The target is a YcaO domain-containing protein from Amycolatopsis.

Target sequence: MYMTTVALAATEGAPQRRLDSNLVVDLLWALAAPELGIQHLRVVTGPGRIRLVVFSVAADARSGALAGKSLCENAIRSAPQLRGWYVEPGAADRPVARSD

Starting binder sequence: SNPFSSIAIKFKQENFDWVFKALEKNGLKFEEEGELEEIVEVLKKILKKFDDDGSEDKKETVEIVARALEDFIN

Here is the predicted structure of the unmutated complex.
């Protein structure tokens, strides 16, 4: 089981609006391909920002990290409600897992 | 490796299931709409109740999840 976080932001040219978090959750579940292994989603919305916590079953950390990102990139391509949004780069040099 | 686009934290399935059940015992379901701050506060409360004699692996899981969510909120 892997936990990852994904952040979405609205582009400067898009309205700075807050999306309904329930709408985003439903959208993401509708687009979640089974092979992504997504088990749980938590979505928090704010003005021009969407934040996700994603739990997935994956073979390795790379696949676990990509599950949430791939879902969000597909949603941006597929859903008109997310037009003008993009996946923000993750926080550089800020690991939260212990290295064991 | 060094991916800066996202961070993934590995957990044993049993520890993950335990965390979600512990949240339910405190009246929270992770997937329901609500404030992540409330989830973090309950996880911190659970940490304070941990006995050092047992469940070190589960205590670590709760600590890591709480810290990751708190960082994500802030």
């Amino acid at each position: 089981m892997y936990m990852t976080t994904v952040a979405l932001a609205a582009t400067e040219g898009a309205p700075q609006r807050r999306l309904d978090s329930n709408l985003v959750v439903d959208l993401l579940w509708a687009l979640a391909a089974p092979e992504l292994g997504i088990q749980h989603l938590r979505v928090v919305t704010g003005p021009g920002r969407i934040r996700l916590v994603v739990f997935s079953v994956a073979a390795d950390a790379r696949s676990g990290a990509l599950a949430g990102k791939s879902l969000c990139e597909n949603a941006i391509r597929s859903a008109p409600q997310l037009r003008g949004w993009y996946v923000e780069p993750g926080a550089a040099d800020r690991p939260v897992a212990r290295s064991d | 490796s060094n991916p800066f686009s996202s961070i993934a934290i590995k957990f044993k399935q049993e520890n993950f299931d335990w965390v979600f059940k512990a949240l339910e015992k405190n009246g929270l379901k992770f997937e329901e709409e609500g404030e992540l701050e409330e989830i973090v506060e309950v996880l911190k409360k659970i940490l304070k109740k941990f006995d050092d004699d047992g469940s070190e692996d589960k205590k670590e899981t709760v600590e890591i999840v709480a810290r990751a969510l708190e960082d994500f909120i802030n």

Every structure and change in binding described here is a computational prediction rather than an experimental observation.

Can Phe16Val in the binder be regarded as beneficial for engaging the target? Yes, it is predicted to be beneficial. In the binder's first helix, Phe16 lies against target Met1, His40 and Phe55. Valine keeps Met1 and Phe55 but gives up His40, while binder Gln13 comes to rest on Met1. A compact hydrophobic side chain may let this helix settle more comfortably. The variant becomes the parent, the design on which further mutations are built.

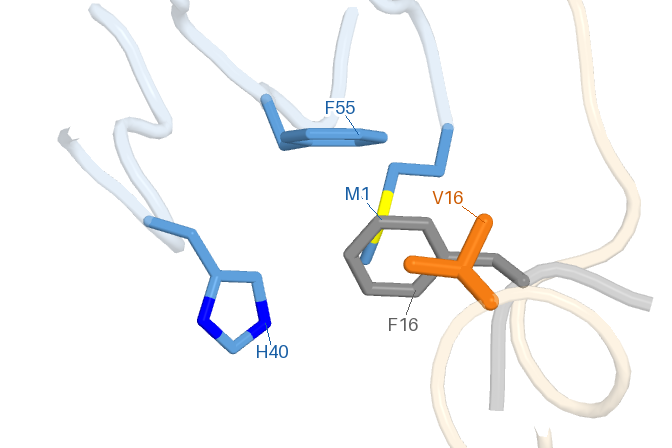
Phe16Val beside target Met1, His40 and Phe55, with the old side chain in gray, the new one in orange and target residues in blue. These views use one predicted model apiece and draw its polar contacts as dashes; the text goes by what most predictions agree on, which may be fewer bonds.

Which way do you predict Phe11Val shifts affinity? Upward; affinity likely rises. Position 11, on the binder's first strand, keeps its backbone hydrogen bond to target Met1, but its side chain trades target Met3 for Met1 and Phe55. Binder Ile64 takes over Met3, while binder Leu69 loses its packing on Met3 and target Val53. Valine favors strands and plausibly fits this hydrophobic patch better, so it is carried forward.

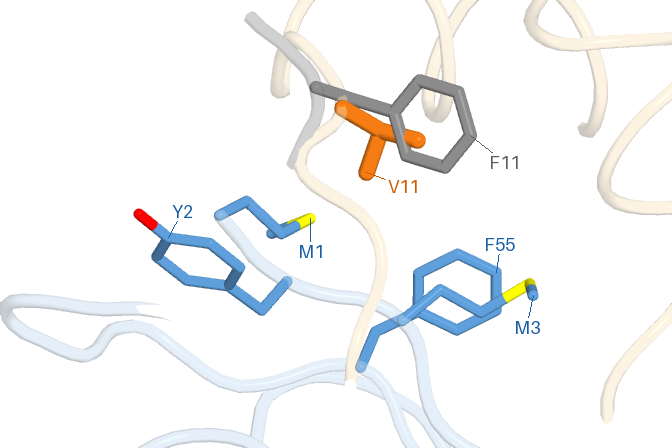
Phe11Val with target Met1, Tyr2, Met3 and Phe55.

Is the Glu33Lys variant worth pursuing for binding? Not for binding; the prediction is essentially unchanged. Glu33, in the binder's second helix, hydrogen bonds to target Ser21 and Asn22 but sits near the like charge of target Asp20. Lysine only grazes these residues. Relief from repulsion may offset the lost hydrogen bonds, and the parent stays.

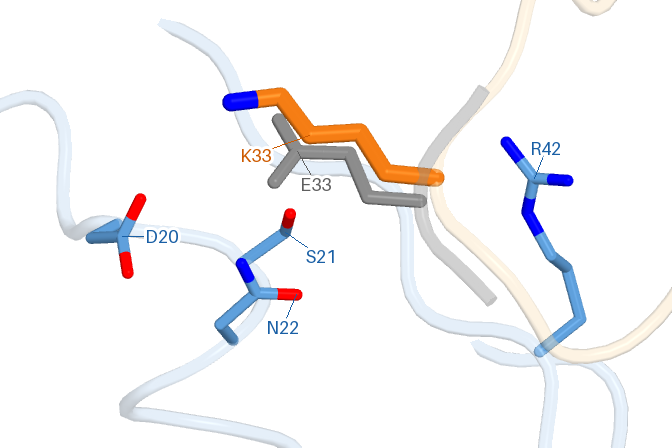
Glu33Lys near target Asp20, Ser21, Asn22 and Arg42.

After Phe30His, how well does this binder bind? Probably far less well than before. From a binder loop, Phe30 packs against target Arg42, Val53 and Phe55, and its backbone hydrogen bonds to Arg42. Histidine hardly reaches Arg42, the binder shifts, and neighboring binder residues lose hydrogen bonds to target His40 and Arg42. A smaller, polar ring seems a poor anchor on this largely hydrophobic surface, so Phe30 remains.

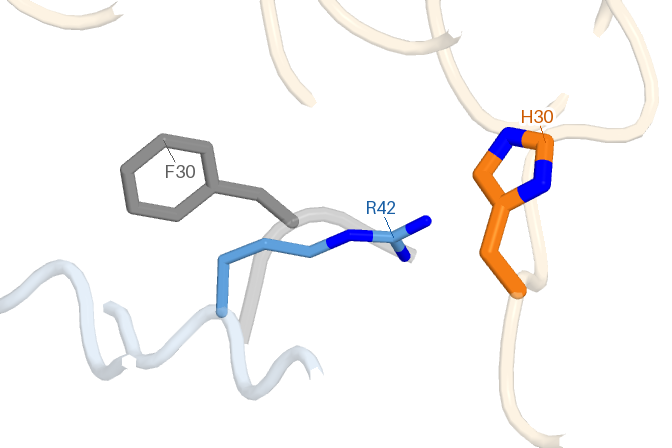
Phe30His beside target Arg42, with the old binder laid onto the new pose.

Can Phe30Leu be regarded as beneficial? No, it is predicted to be detrimental, though less so than histidine. Leucine still rests on target Arg42 but misses Val53 and Phe55. Again the binder moves and the loop's hydrogen bonds to His40 and Arg42 disappear. Hydrophobicity apparently helps, but phenylalanine's broad, flat ring seems to hold the loop better. The parent is kept.

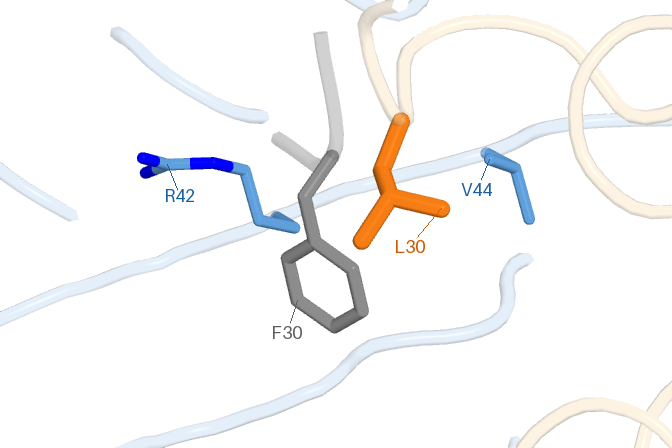
Phe30Leu with target Arg42 and Val44, the old binder overlaid on the new pose.

In which direction would you expect Glu33Phe to move affinity? Neither; affinity is likely unchanged. Phenylalanine replaces glutamate's hydrogen bonds with packing against target Ser21, Asn22 and Val25, and removes the charge near target Asp20. With acidic, basic and aromatic side chains faring alike, binder position 33 looks tolerant in this pose. Glutamate stays.

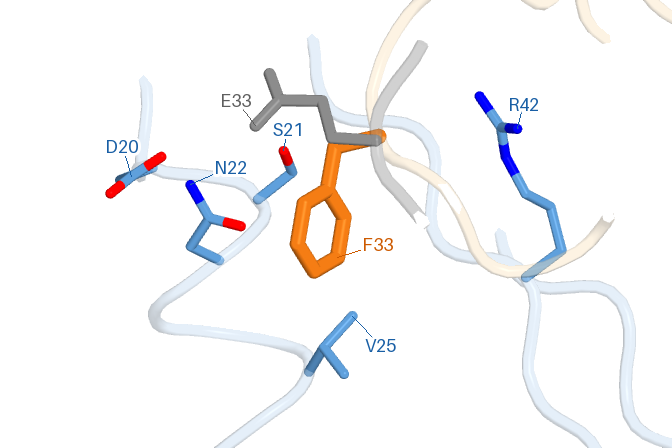
Glu33Phe among target Asp20, Ser21, Asn22, Val25 and Arg42.

Is the Ser6Tyr + Phe20Gln variant worth pursuing? No, it is predicted to bind far worse. In the parent, binder loop residue Ser6 has no lasting contact, while Phe20 in the first helix lies on target His40 and Phe55. The variant cannot be placed reliably on the target, so there are no new contacts to interpret. Added bulk at 6, lost aromatic packing at 20, or both could be responsible, and neither mutation is kept.

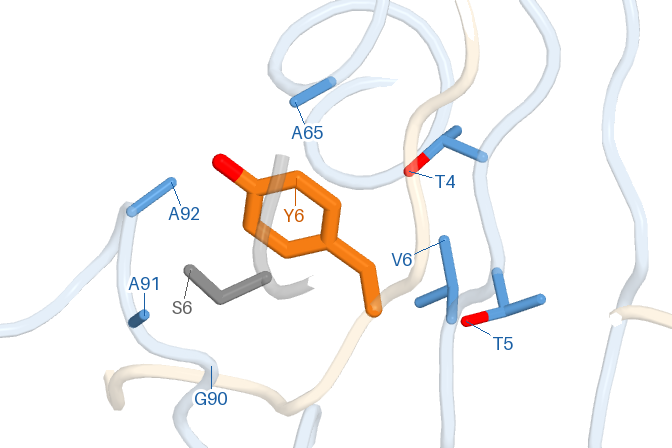
Ser6Tyr near target Thr4, Thr5, Val6, Ala65 and Ala91, with the variant laid onto the earlier design's pose.

After Phe20Arg, how well does the binder bind? Probably about as well as before. Arginine keeps the packing against target His40 and loses that against Phe55. Its long chain and flat tip may partly stand in for the ring, so an aromatic residue does not appear essential here. With nothing gained, the parent retains Phe20.

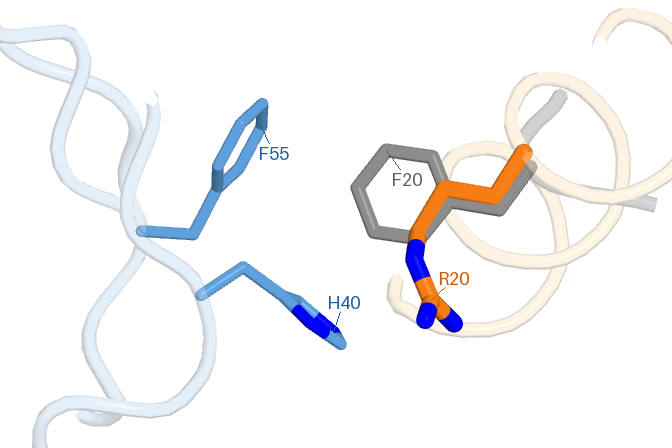
Phe20Arg beside target His40 and Phe55.

Can Ile7Val be regarded as beneficial? No, it is predicted to be inconsequential. Ile7, in the loop before the binder's first strand, has no persistent contact, whereas Val7 forms a backbone hydrogen bond to target Thr4. The binder also shifts: its Gln13 gains a hydrogen bond to target His40, while its Phe30 loses the bond to target Arg42 and the packing on Val53. These exchanges seem to cancel, and the parent stands.

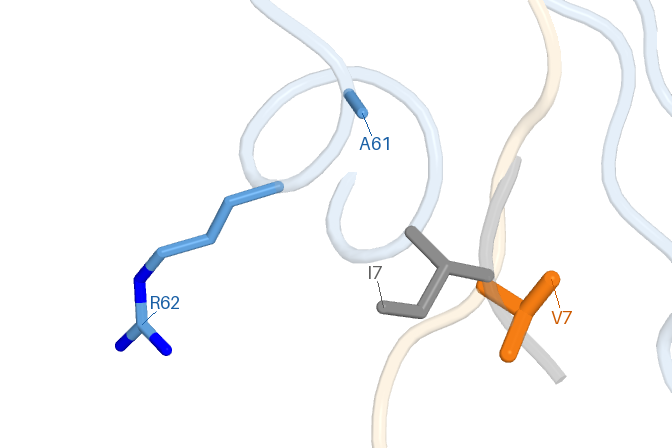
Ile7Val with target Ala61 and Arg62.

Which way do you predict Ser6Asn + Glu32Asp shifts affinity? Upward; affinity likely rises. Both sit in binder loops. Asn6 just brushes target Ala65, where serine had no steady partner. Glu32 had a backbone hydrogen bond to target Arg42, whereas Asp32 packs against target Arg18 and forms a salt bridge with it.

The pose changes too: binder Phe20 moves from target His40 to Arg42, and binder Phe30 trades target Phe55 for Val44. The new charge pair is an attractive explanation, but neither mutation is tested alone. Both enter the parent.

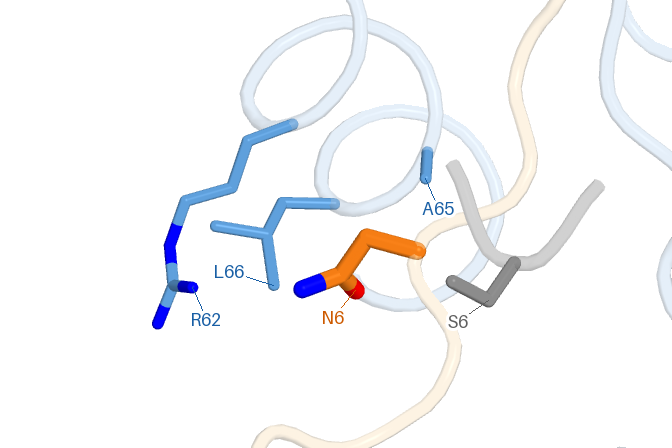
Ser6Asn near target Arg62, Ala65 and Leu66, with the old binder laid onto the new pose.

Is the Glu70Lys variant worth pursuing? Not for binding, which is predicted to stay about the same. Position 70, in the binder's third helix, makes no steady contact with either side chain, so the reversed charge presumably has no partner to attract or repel. It is not adopted.

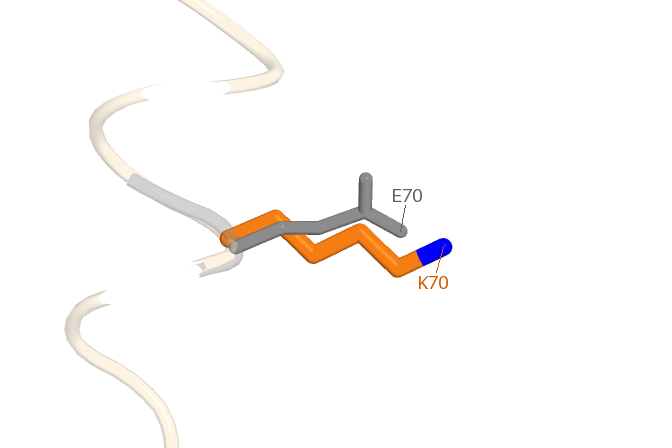
Glu70Lys, with no target residue close enough to be drawn.

After Ala8Val + Phe20Tyr, how well does the binder bind? Probably far less well than before. Binder loop residue Ala8 nestles against target Tyr2, Ala61, Gly64 and Ala65, and valine keeps only the alanines. Binder Phe20 rests on target Arg42 and Phe55, but tyrosine finds no stable contact. The binder shifts, breaking the salt bridge to target Arg18 and the backbone pairing of binder Glu31 with target Thr45. Crowding at 8 or an awkward hydroxyl at 20 could be to blame, and both mutations are set aside.

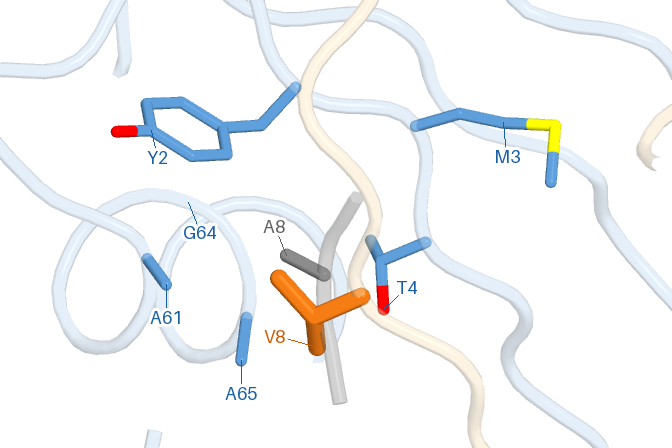
Ala8Val among target Tyr2, Met3, Thr4, Ala61, Gly64 and Ala65.

Can Asp32His be regarded as beneficial? No, it is predicted to be strongly detrimental. Aspartate's packing and salt bridge with target Arg18 vanish, and histidine merely skims target Ser21. Because this mutation comes alone, it suggests that the present pose depends on a negative charge facing Arg18. The parent keeps Asp32.

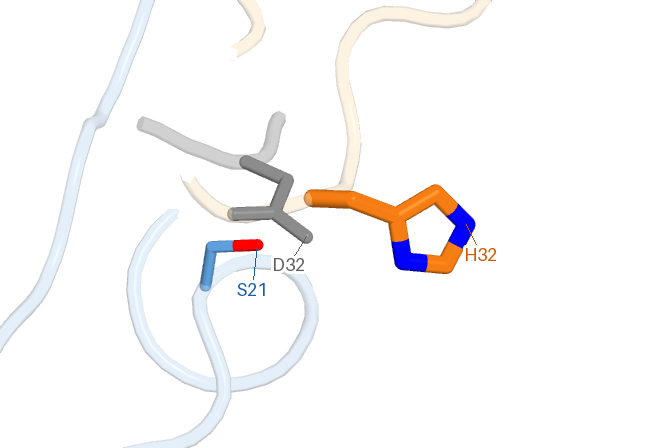
Asp32His beside target Ser21, with the old binder overlaid on the new pose.

In which direction would you expect Phe4Gly to move affinity? Neither; affinity is likely unchanged. Phe4, in the binder's opening loop, has no consistent contact, and glycine only brushes target Ala91. Removing even a large ring seems to cost little when it is not engaging the target. The parent is unaltered.

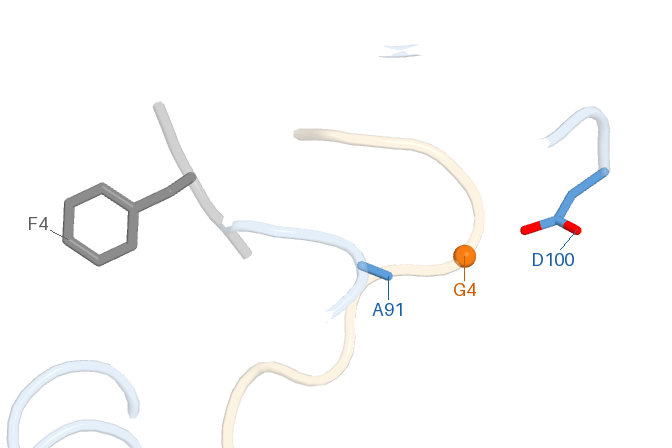
Phe4Gly with target Ala91 and Asp100, the old binder laid onto the new pose.

Is the Ile7Val + Ile9Ala variant worth pursuing? Not for binding; no real change is predicted. Binder Ile7 now grazes target Thr4 and Ala65, and valine grazes only Ala65. On the binder's strand, Ala9 preserves the backbone hydrogen bond that Ile9 makes with target Met3. Position 9 seems to work through its main chain, which would explain why trimming is tolerated. Both isoleucines stay.

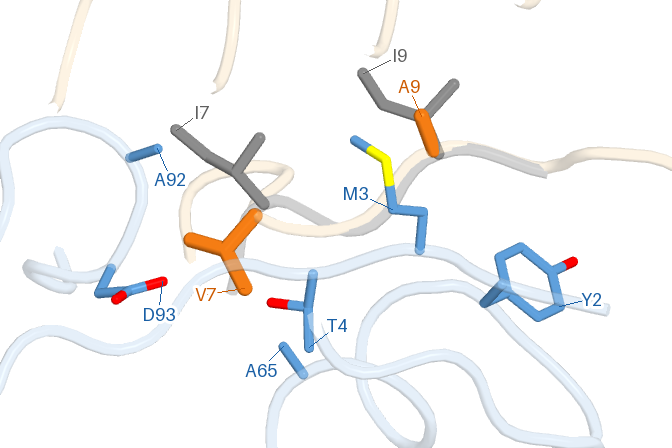
Ile7Val + Ile9Ala near target Tyr2, Met3, Thr4 and Ala65.

After Leu69Tyr, how well does the binder bind? Probably better than before. Leu69, in the binder's third helix, scarcely reaches target Val53 in the parent. Tyrosine packs against it, and binder Phe72 also gains contact there, although binder Phe30 lets go of target Val44. The longer aromatic side chain plausibly fills a gap above the target's strand. This variant becomes the parent.

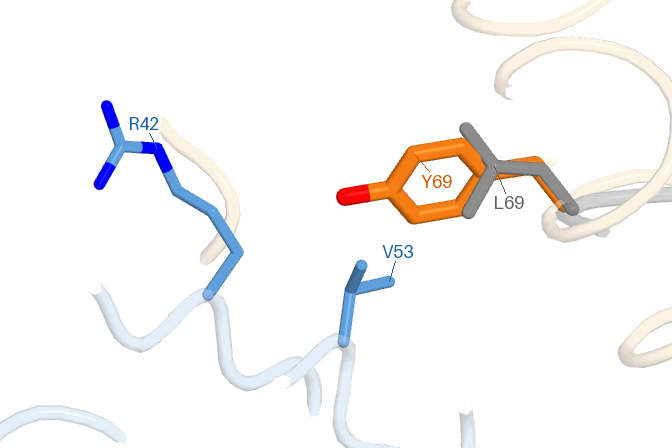
Leu69Tyr beside target Arg42 and Val53.

Can Phe4Ser be regarded as beneficial? No, it is predicted to be inconsequential. Serine, like phenylalanine, has no lasting contact with the target. Together with the glycine result, this suggests that binder position 4 lies outside the working interface. The mutation is not kept.

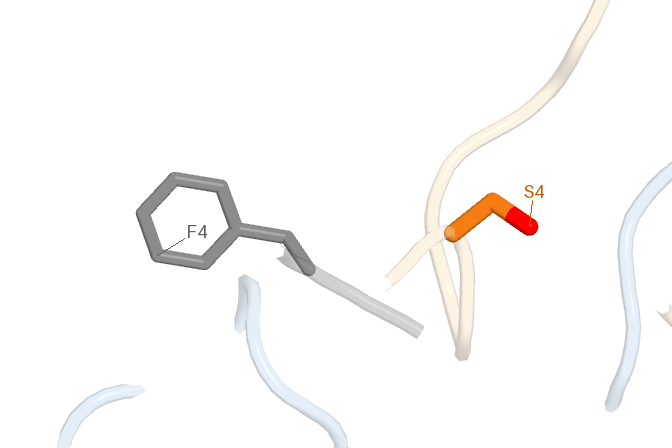
Phe4Ser, with the old binder laid onto the new pose and no target residue near enough to draw.

Which way do you predict Phe72Val shifts affinity? Downward; affinity likely drops. Near the end of the binder's third helix, Phe72 spans target Thr5, Arg51, Leu52 and Val53. Valine loses Leu52 and the binder shifts, pulling its Val11 off target Met3 and Phe55 and breaking the hydrogen bond from its Gln13 to target His40. The large ring appears to steady the wider interface, so Phe72 stays.

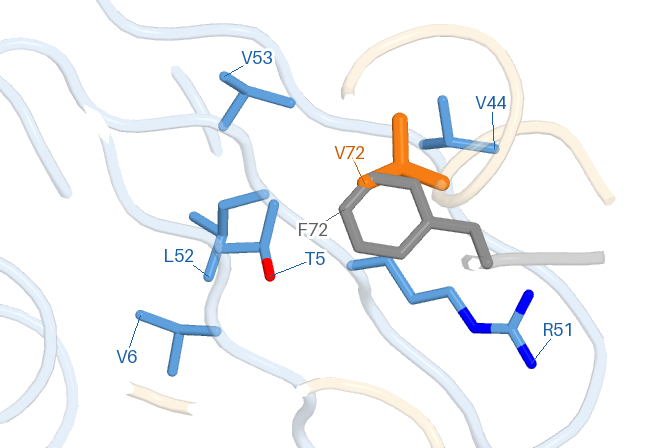
Phe72Val among target Thr5, Val6, Val44, Arg51, Leu52 and Val53.

The best design overall carries Ser6Asn + Phe11Val + Phe16Val + Glu32Asp + Leu69Tyr. It is predicted to bind far better than the starting design, with a confidently modelled interface.

Final binder sequence: SNPFSNIAIKVKQENVDWVFKALEKNGLKFEDEGELEEIVEVLKKILKKFDDDGSEDKKETVEIVARAYEDFIN

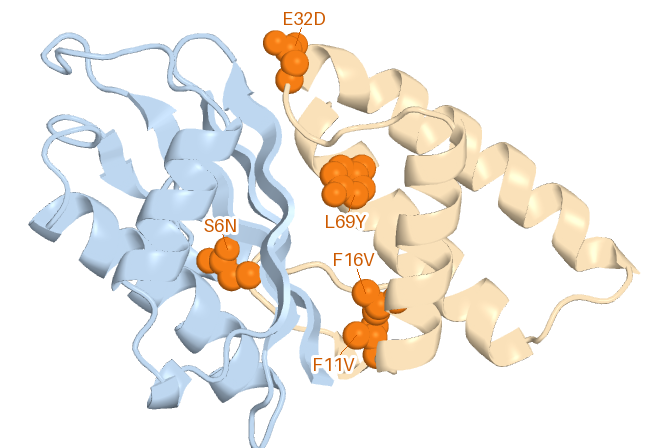
The final complex, with the target in pale blue, the binder in pale orange and side chains that differ from the start as orange spheres.

What, then, does this target want from a binder? The predictions favor a strand that pairs through binder positions 9 and 11 with the backbone of target Met3 and Met1, backed by compact valines at 11 and 16 against target Met1 and Phe55. Elsewhere they favor large rings: binder Phe30 on target Arg42, Tyr69 on target Val53, and Phe72 across target Thr5 and Arg51 to Val53.

Among polar contacts, the best supported is binder Asp32 facing target Arg18. The final model also pairs binder Glu31 and Glu33 with the backbone of target Thr45, and bridges binder Glu24 to target Arg42 and Glu33 to target Arg49, though no variant directly tests these contacts in this pose.

The predictions argue against histidine or leucine at binder position 30, histidine at 32 and valine at 72. They also disfavor Ser6Tyr + Phe20Gln and Ala8Val + Phe20Tyr, making small residues at 6 and 8 and phenylalanine at 20 the cautious choices. The changes tried at 4, 7 and 70 offer little, and the modelled advantage lies with side chains sized to their patch of the target and an acid placed to meet its Arg18.